The target is DNA polymerase V from Betaproteobacteria, possibly a single domain of it.

Target sequence: MLLPFEHPDSSLARAHFHLRFLSPAEVAERVSFPVFATGIRAGFPSPAADFVEGRLDLNDLIQHHEATFFAWCEGDSMTGLGLRDGDLLVIDKAVEPEMGDIVVAEINAEFTVKRLGRQEGKPHLLPANPAYPPIPVPPEGIQVWGVVIRVIHDPRPRAKRRQP

The binder is a 72-residue miniprotein, and the starting design was: MKNKLSEKELNIKYKGYNFKALLIRFSDGLLVVTIRADGKIQNYLFDSDISDEKLIKSIKRYVKIFYKKYLQ

Modelled complex:
Amino acid sequence: MLLPFEHPDSSLARAHFHLRFLSPAEVAERVSFPVFATGIRAGFPSPAADFVEGRLDLNDLIQHHEATFFAWCEGDSMTGLGLRDGDLLVIDKAVEPEMGDIVVAEINAEFTVKRLGRQEGKPHLLPANPAYPPIPVPPEGIQVWGVVIRVIHDPRPRAKRRQP
Amino acid sequence: MKNKLSEKELNIKYKGYNFKALLIRFSDGLLVVTIRADGKIQNYLFDSDISDEKLIKSIKRYVKIFYKKYLQ
Repeated sequence: MLLPFEHPDSSLARAHFHLRFLSPAEVAERVSFPVFATGIRAGFPSPAADFVEGRLDLNDLIQHHEATFFAWCEGDSMTGLGLRDGDLLVIDKAVEPEMGDIVVAEINAEFTVKRLGRQEGKPHLLPANPAYPPIPVPPEGIQVWGVVIRVIHDPRPRAKRRQP
Repeated sequence: MKNKLSEKELNIKYKGYNFKALLIRFSDGLLVVTIRADGKIQNYLFDSDISDEKLIKSIKRYVKIFYKKYLQ
């Protein structure tokens, strides 16, 4: 199996973070979209008459196209790092993990999303929610399936969202 | 803040494939092992304090797992 499928047995993991994987192996269409050449300032109105169009192909945000995949974030264990239930995660397998990164790791045949950090001077997978314990990197090591490089959040109320 | 302390590459032959394992130890106590074979890549995290003996044993185990997942 080249990419994992969603793990349906989650009874013990319901208080934990779950991923529903999507394969990026389909050929992405090469499209670009208009983008304001000048940023829109948060907190102050931007003049509408100053709209200056640039173009962005979203695939340009992806560094390693053949090593990138997507997963839906399920659960709330990482909300302290801005990952919310229903977010779409962009995950790159070719990025070398570093301290501070949000990583997708495989532990006991289950996927988890944690921040790579330190506890008591040793590397750990850290939750953003203090209700969950840190996980030390075991002596046999941990397999990392990728680094979360982007998060796409739908800010609309959940009742108004349209599911892909 | 983070500095590379050492970098080493191992070549491991298994089941007809040549696996390249890049081992990078960092000053923040992290050891990252990147295994590549046949255009596939997988990263592994270790505590940098791991002994060389245990590290090599784990890498060989991960080469077998890598083979089963990607190449078999």

Every structure and every effect on binding described here was predicted by computer; none was measured in a laboratory.

The first step put phenylalanine in place of Leu30, on the binder's third strand. Against the starting design, which was the current lead, the mutation was computed to be unfavorable. Leu30 had rested against the target's Met99 and Leu116. Phe30 kept both and added Gly117 and Pro123, and nearby binder residues gained a few contacts too. The contacts therefore don't show where the cost lay; the ring may simply be too bulky for the site. The starting design stayed the current lead.

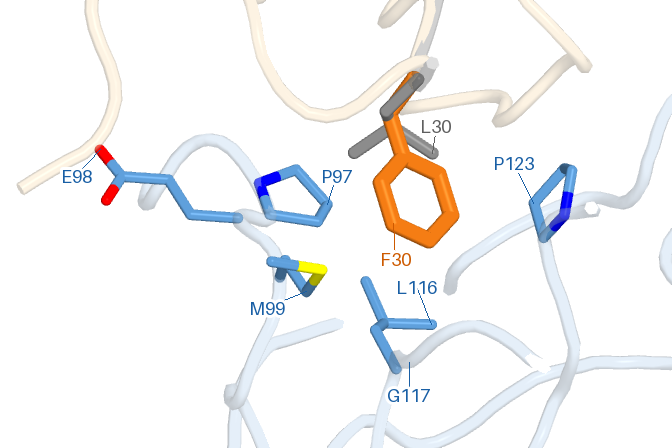
Phenylalanine in place of Leu30 (new side chain orange, old one gray), with the target's Pro97, Glu98, Met99, Leu116, Gly117 and Pro123 in blue. The close-ups each come from a single predicted structure, whose polar contacts are dashed; the text counts only contacts that most of the models share.

The second step paired valine in place of Ile24 with phenylalanine in place of Leu45. The pair was expected to hurt binding. Ile24, on strand 2, had only grazed the target's Glu96, and Val24 lost even that. Leu45, in the middle of strand 4, had sat against the target's Pro97, Leu116 and Val144; Phe45 kept these and added Ile142. The visible losses were elsewhere: binder Lys2 gave up its salt bridge with the target's Glu98, Leu30 left Leu116, and Ile41 left Ala94. Losing a charge pair may explain part of the result, but the two mutations can't be separated. The lead was unchanged.

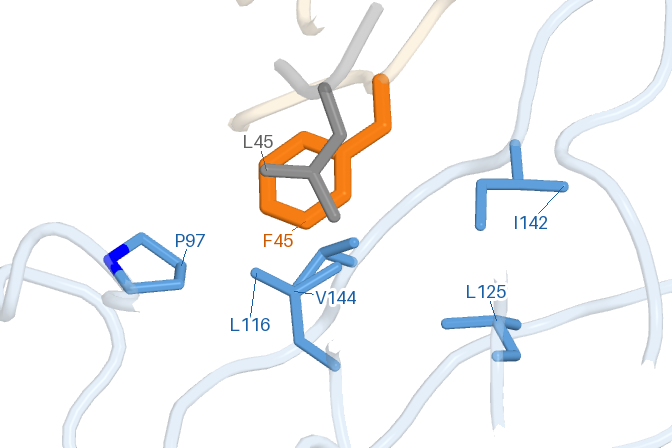
Phenylalanine in place of Leu45, shown with the target's Pro97, Leu116, Leu125, Ile142 and Val144.

The third step also worked on strand 4, with glutamate in place of Tyr44 and methionine in place of Leu45. Together they were predicted to diminish binding. Tyr44 had lain against the target's Gln143, and Glu44 touched Ile142 as well. Met45 held all of Leu45's neighbors and also reached Ile142. Once again the salt bridge between binder Lys2 and target Glu98 disappeared. A charged side chain is a poor companion for an oily isoleucine, which may have counted against Glu44, though Met45 could share the blame. The starting design remained the lead.

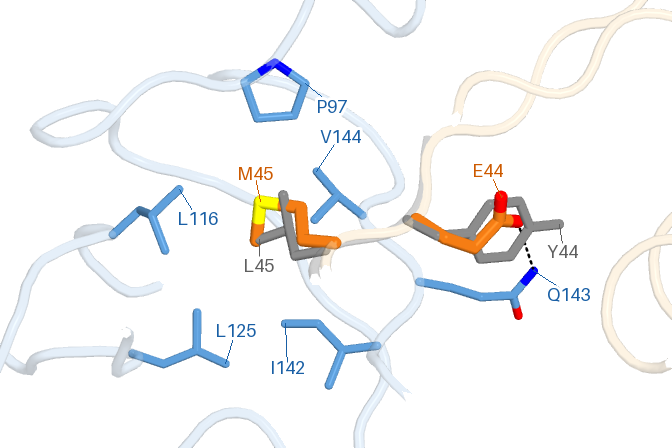
Methionine in place of Leu45 and glutamate in place of Tyr44, with the target's Pro97, Leu116, Leu125, Ile142, Gln143 and Val144.

In the fourth step, valine took the place of Leu30 and serine the place of Gln42. This combination was computed to be unfavorable. Val30 kept Met99 and gained Pro123 but lost Leu116. Gln42 had lain against the target's Gln143, with its side chain hydrogen-bonded to the backbone of Val144; Ser42 lost that bond and only brushed Gln143. Both replacements are smaller than the originals, so lost reach is a reasonable guess, without saying which one mattered more. The lead did not change.

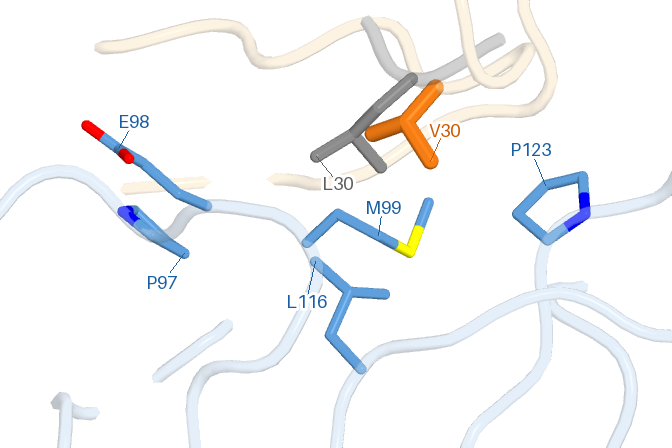
Valine in place of Leu30, with the target's Pro97, Glu98, Met99, Leu116 and Pro123.

The fifth step made a single mutation on strand 2, methionine in place of Phe26. It was predicted to leave binding about the same. Phe26 had lain against the target's Glu96, while Met26 made no lasting contact with the target. A ring beside one charged residue probably contributed little, so losing it cost little. With no gain to keep, the lead stayed as it was.

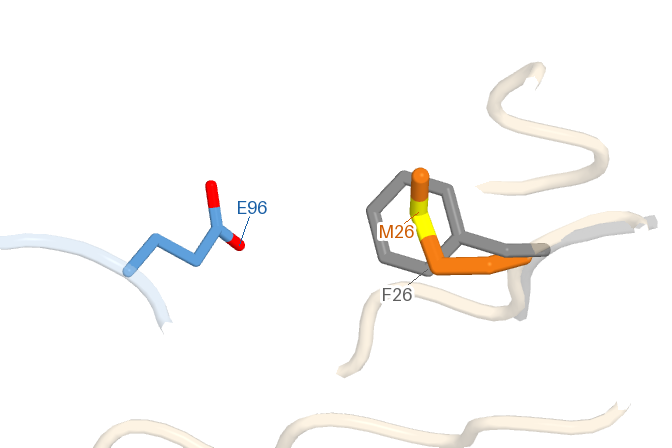
Methionine in place of Phe26, shown beside the target's Glu96.

The sixth step combined histidine in place of Ile24 with tyrosine in place of Val32. The expected effect was close to none. His24 formed a hydrogen bond with the target's Glu96, and Tyr32 kept Val32's contact with Glu96 while adding Pro97. Binder Lys2, however, exchanged its salt bridge with Glu98 for a hydrogen bond to the backbone of Pro97, and contacts from Ile41 and Gln42 were lost. Gains and losses may have offset each other. The starting design was still the lead.

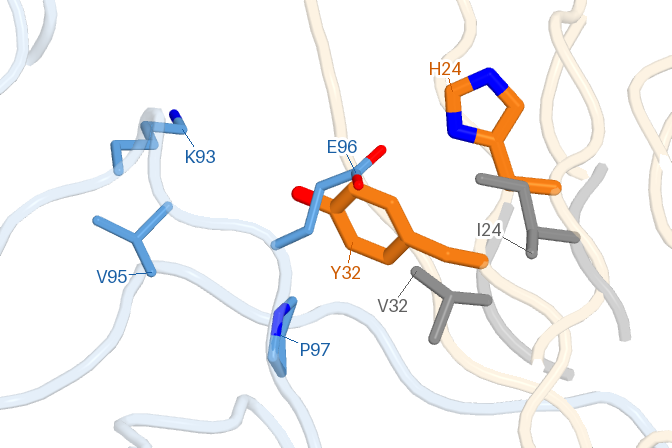
Tyrosine in place of Val32 and histidine in place of Ile24, with the target's Lys93, Val95, Glu96 and Pro97.

The seventh step put arginine in place of Lys2, in the loop at the start of the binder. This mutation was predicted to boost binding. Lys2 had contacted the target's Glu98 and formed a salt bridge with it. Arg2 kept both and added a side-chain hydrogen bond to the backbone of Pro97. Arginine carries the same positive charge but has more hydrogen-bonding groups, which likely helps beside an acidic residue. Because the mutation was made alone, the gain belongs to it. The design with Arg2 became the current lead.

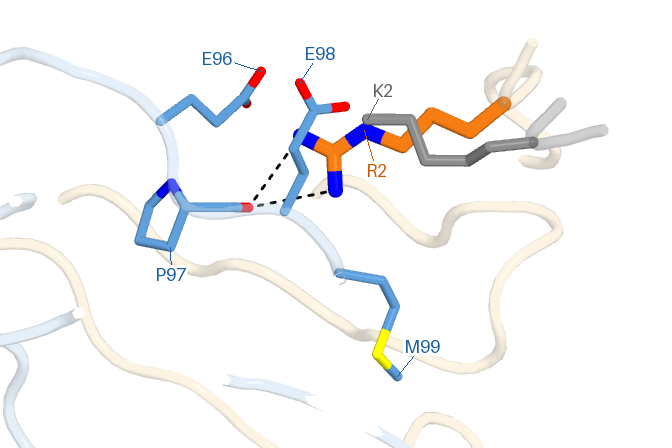
Arginine in place of Lys2, with the target's Glu96, Pro97, Glu98 and Met99.

The eighth step, built on that design, placed glutamine in place of Leu30 and tyrosine in place of Asn43. The pair was expected to hurt. In the new lead, Leu30 touched Glu98, Met99, Leu116 and Pro123 of the target; Gln30 kept only the first two. Asn43's side chain had bonded to the backbone of Lys93 and Val95. Tyr43 bonded instead to the backbone of Ala94 and spread over more of that loop. Meanwhile binder Gln42 lost its contact with Gln143 and its hydrogen bonds to Lys93 and to the backbone of Val144. A polar glutamine probably suits the oily Leu116 and Pro123 less well than leucine, but Tyr43 may also have contributed. The Arg2 design stayed the lead.

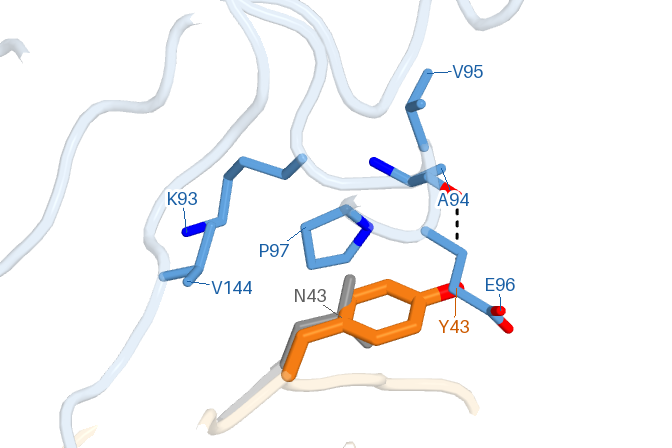
Tyrosine in place of Asn43, with the target's Lys93, Ala94, Val95, Glu96, Pro97 and Val144.

In the ninth step, alanine replaced Leu30 and isoleucine replaced Tyr62, on the binder's helix. The two together were computed to be highly unfavorable. Ala30 did little more than graze Met99. Tyr62's side chain had hydrogen-bonded to the backbone of the target's Glu140 and Gly141, whereas Ile62 made no lasting contact. Gln42 lost the same contacts as in the previous step. Two large side chains had given way to smaller ones that hardly reached the target, a likely cause that can't be divided between them. The lead was kept.

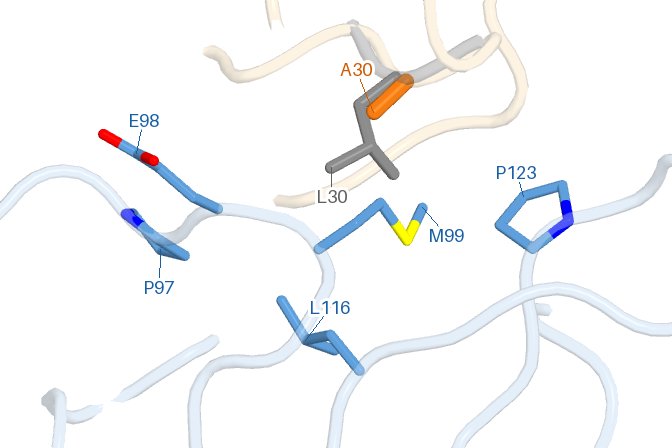
Alanine in place of Leu30, with the target's Pro97, Glu98, Met99, Leu116 and Pro123.

The tenth step tried tryptophan in place of Arg2 and isoleucine in place of Phe26. Binding was predicted to diminish sharply. Trp2 still lay against the target's Glu98 but lost both the salt bridge and the hydrogen bond to the backbone of Pro97. Phe26, which in this lead only skimmed Glu96, became an Ile26 with no lasting contact. Tryptophan has no charge to offer an acidic neighbor, so position 2 is the likelier source of the damage, especially as methionine at 26 had changed little. That remains an inference, since the two were made together. The lead still carried Arg2.

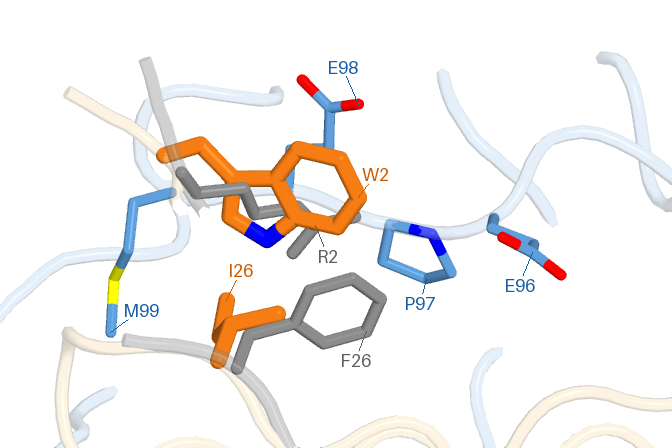
Tryptophan in place of Arg2 and isoleucine in place of Phe26, with the target's Glu96, Pro97, Glu98 and Met99.

The eleventh step changed two helix positions, with leucine in place of Lys54 and phenylalanine in place of Tyr62. Together they were expected to help. Lys54 had made no lasting contact, and Leu54 settled against the target's Pro139. Phe62 gave up Tyr62's hydrogen bonds but lay against Gly141 and Ile142. Nearby, binder Ser58 gained contact with Glu140 and a side-chain hydrogen bond to its backbone. Oily side chains probably suit Pro139 and Ile142, though the share due to each mutation is unknown. Both were carried forward into the new lead.

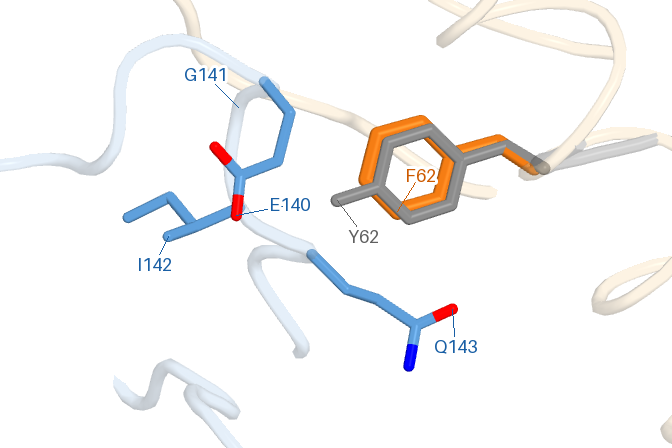
Phenylalanine in place of Tyr62, with the target's Glu140, Gly141, Ile142 and Gln143.

The twelfth step placed isoleucine in place of Leu45 and glutamine in place of Lys69, near the end of the helix. The pair was computed to be favorable. In this lead Leu45 touched Leu116 and Ile142; Ile45 touched these plus Pro97 and Val144. Lys69 had lain against the target's Trp145, and Gln69 kept that contact while adding a hydrogen bond to Gln143. Binder Arg2 also gained a salt bridge with Glu96. Fuller oily contact at 45 and a polar match at 69 are both plausible reasons, and neither was isolated. The design with both mutations became the current lead.

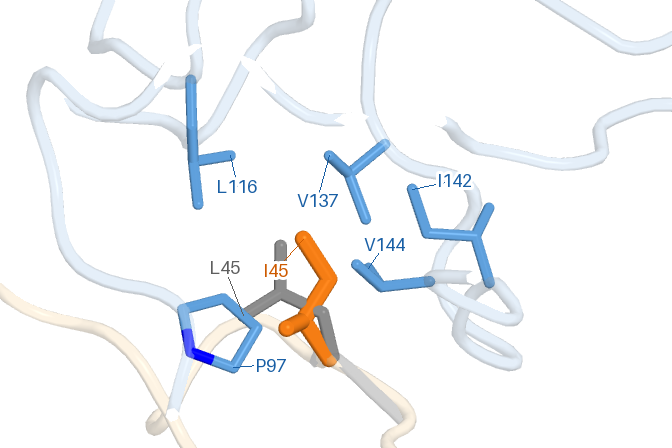
Isoleucine in place of Leu45, with the target's Pro97, Leu116, Val137, Ile142 and Val144.

The thirteenth step put lysine in place of Arg25 and tyrosine in place of Phe26. Predicted binding was essentially unchanged. Position 25 made no lasting contact with the target before or after. Tyr26 kept Phe26's contact with Glu96 and added a hydrogen bond to it. That extra polar contact apparently added little overall. The lead stayed the same.

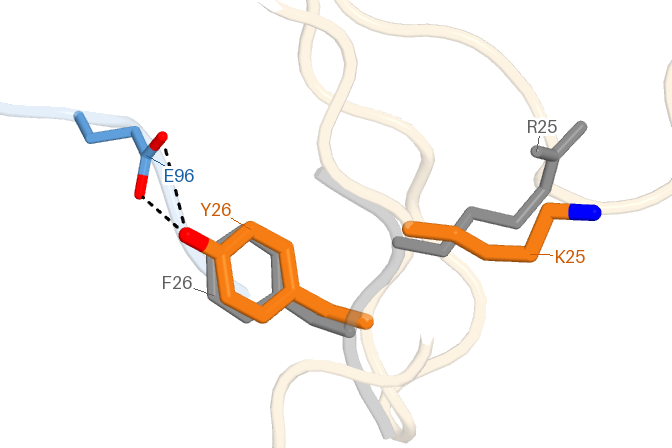
Tyrosine in place of Phe26 and lysine in place of Arg25, beside the target's Glu96.

The fourteenth step combined tyrosine in place of Asp28, in a loop, with histidine in place of Gln69. The result was expected to hurt. Asp28 had contacted the target's Met99, with its side chain bonded to Met99's backbone and its own backbone bonded to Arg118. Tyr28 kept the contact and the backbone bond but lost the side-chain one. His69 stayed against Trp145 without the bond to Gln143. Arg2 also lost its salt bridge with Glu96 and its bond to the backbone of Pro97. Removing a negative charge near the target's Arg118 may have been costly, but His69 clouds the picture. The lead was retained.

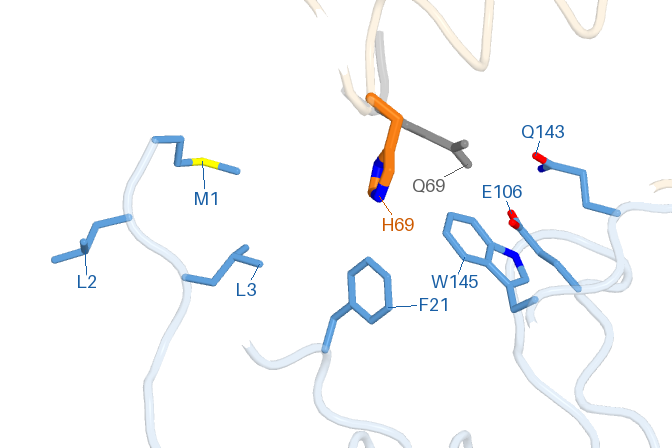
Histidine in place of Gln69, with the target's Met1, Leu2, Leu3, Phe21, Glu106, Gln143 and Trp145.

The fifteenth step was a single mutation, glutamate in place of Asp49, in the loop after strand 4. It was computed to be neutral. Both side chains only skimmed the target's Lys122. They carry the same charge and differ little in size, which fits the flat result. The lead stood.

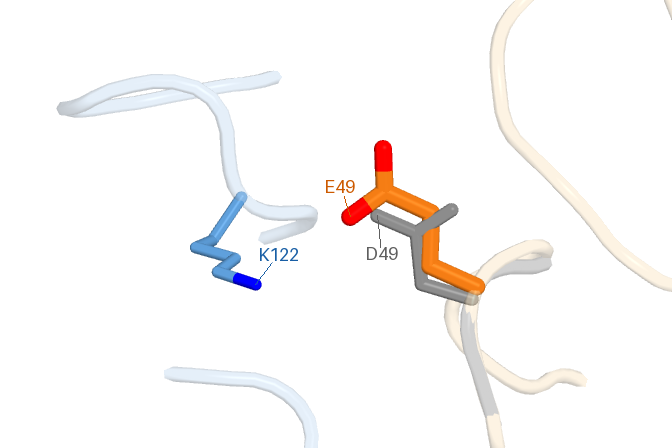
Glutamate in place of Asp49, beside the target's Lys122.

The sixteenth step put arginine in place of both Gln42 and Ile45. The double mutation was predicted to diminish binding severely. In the lead, Gln42 bonded to the target's Lys93 and to the backbone of Val144, and Ile45 sat among Pro97, Leu116, Ile142 and Val144. With the arginines, the model could not place the binder reliably, so there are no new contacts to interpret. Positive charge beside a lysine and among oily side chains is a sensible suspect. The lead was unchanged.

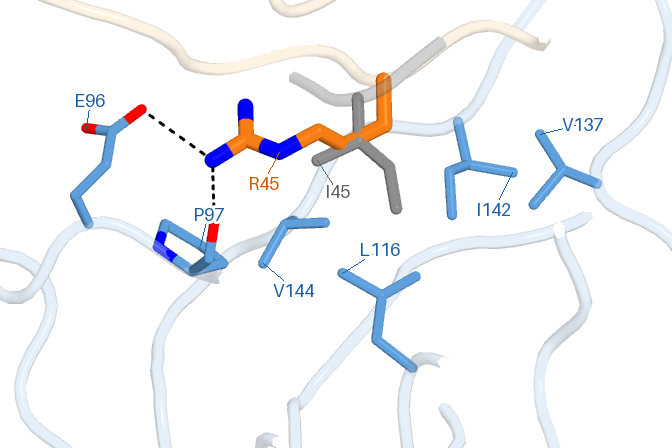
Arginine in place of Ile45, with the target's Glu96, Pro97, Leu116, Val137, Ile142 and Val144.

The seventeenth step replaced Ile50 with valine, in the loop before the helix. Little or no change in binding was expected. Either side chain just met the target's Pro139, and the two are similar in size and oiliness. Small shifts elsewhere included new contacts from binder Tyr70 and the loss of Asp28's side-chain bond to the backbone of Met99. The lead was kept.

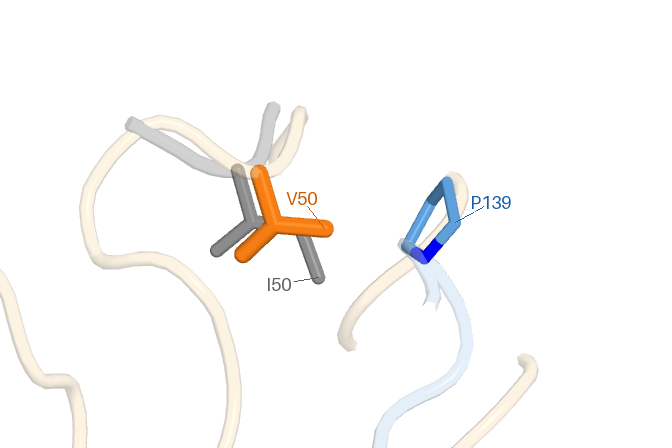
Valine in place of Ile50, beside the target's Pro139.

The eighteenth step paired asparagine in place of Asp28 with tyrosine in place of Ile65, on the helix. The pair was computed to be unfavorable. Asn28 kept its contact with Met99 and its backbone bond to Arg118 but lost the side-chain bond to Met99's backbone. Ile65 had only skimmed Gln143, and Tyr65 made no lasting contact. Asparagine is nearly the size of aspartate but uncharged, so the missing negative charge may matter here too, though Tyr65 could have played a part. The lead remained.

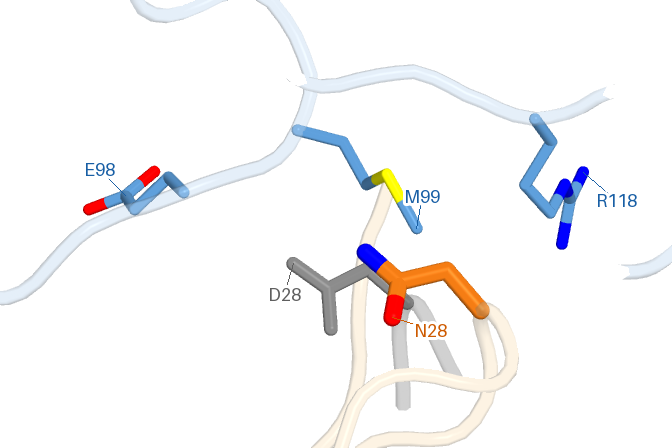
Asparagine in place of Asp28, with the target's Glu98, Met99 and Arg118.

The nineteenth step put isoleucine in place of Glu9, on strand 1, and tyrosine in place of Phe26. Binding was predicted to hold about level. Position 9 made no lasting contact with the target in either form, and Tyr26 again added a hydrogen bond to Glu96. Asp28's side-chain bond to Met99's backbone was lost here without a net penalty, so that bond alone is unlikely to explain the previous step. The lead did not change.

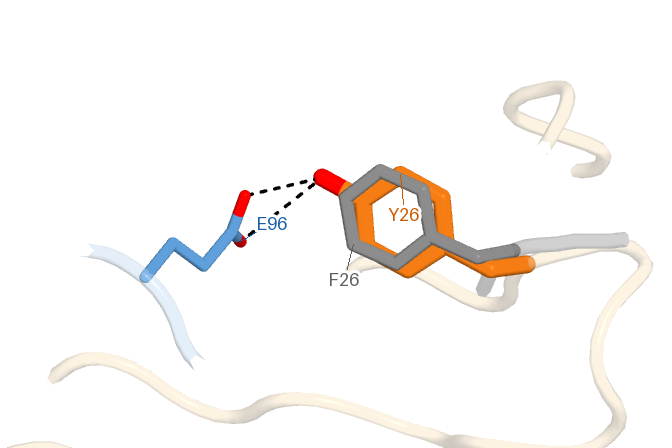
Tyrosine in place of Phe26, beside the target's Glu96.

The best design overall was therefore the one reached at the twelfth step, with Arg2, Ile45, Leu54, Phe62 and Gln69. It was predicted to bind far better than the starting design, and its sequence is: MRNKLSEKELNIKYKGYNFKALLIRFSDGLLVVTIRADGKIQNYIFDSDISDELLIKSIKRFVKIFYKQYLQ

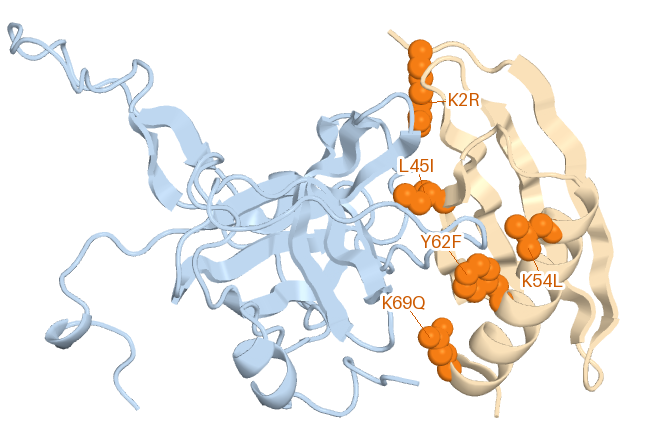
The whole final complex, with the target in pale blue, the binder in pale orange, and the side chains that differ from the start as orange spheres.

Taken together, the predictions favor a binder that matches a mixed surface. At position 2 they favor arginine, facing the target's Glu96 and Glu98; this is the clearest lesson, since lysine to arginine was tested alone. Uncharged tryptophan there came with a large predicted loss, though in company. At position 30 they favor leucine, against Met99, Leu116 and Pro123. Every replacement was predicted to be worse, but only phenylalanine was tested alone.

At position 45, among Pro97, Leu116, Ile142 and Val144, they favor a mid-sized oily side chain, with isoleucine in the best design. Phenylalanine, methionine and arginine all fared worse there, each alongside another mutation. On the helix, they favor leucine at 54 and phenylalanine at 62, facing Pro139, Gly141 and Ile142, and glutamine at 69, near Gln143 and Trp145. Aspartate at 28 and glutamine at 42 also look worth keeping, though neither was tested alone.

Positions 26, 49 and 50 tolerated modest changes, so they offer little leverage. What the predictions advise against is losing the positive charge at 2, shrinking the side chain at 30, or placing positive charge in the middle of strand 4. They also caution that more contacts don't guarantee a better design, as phenylalanine at position 30 showed.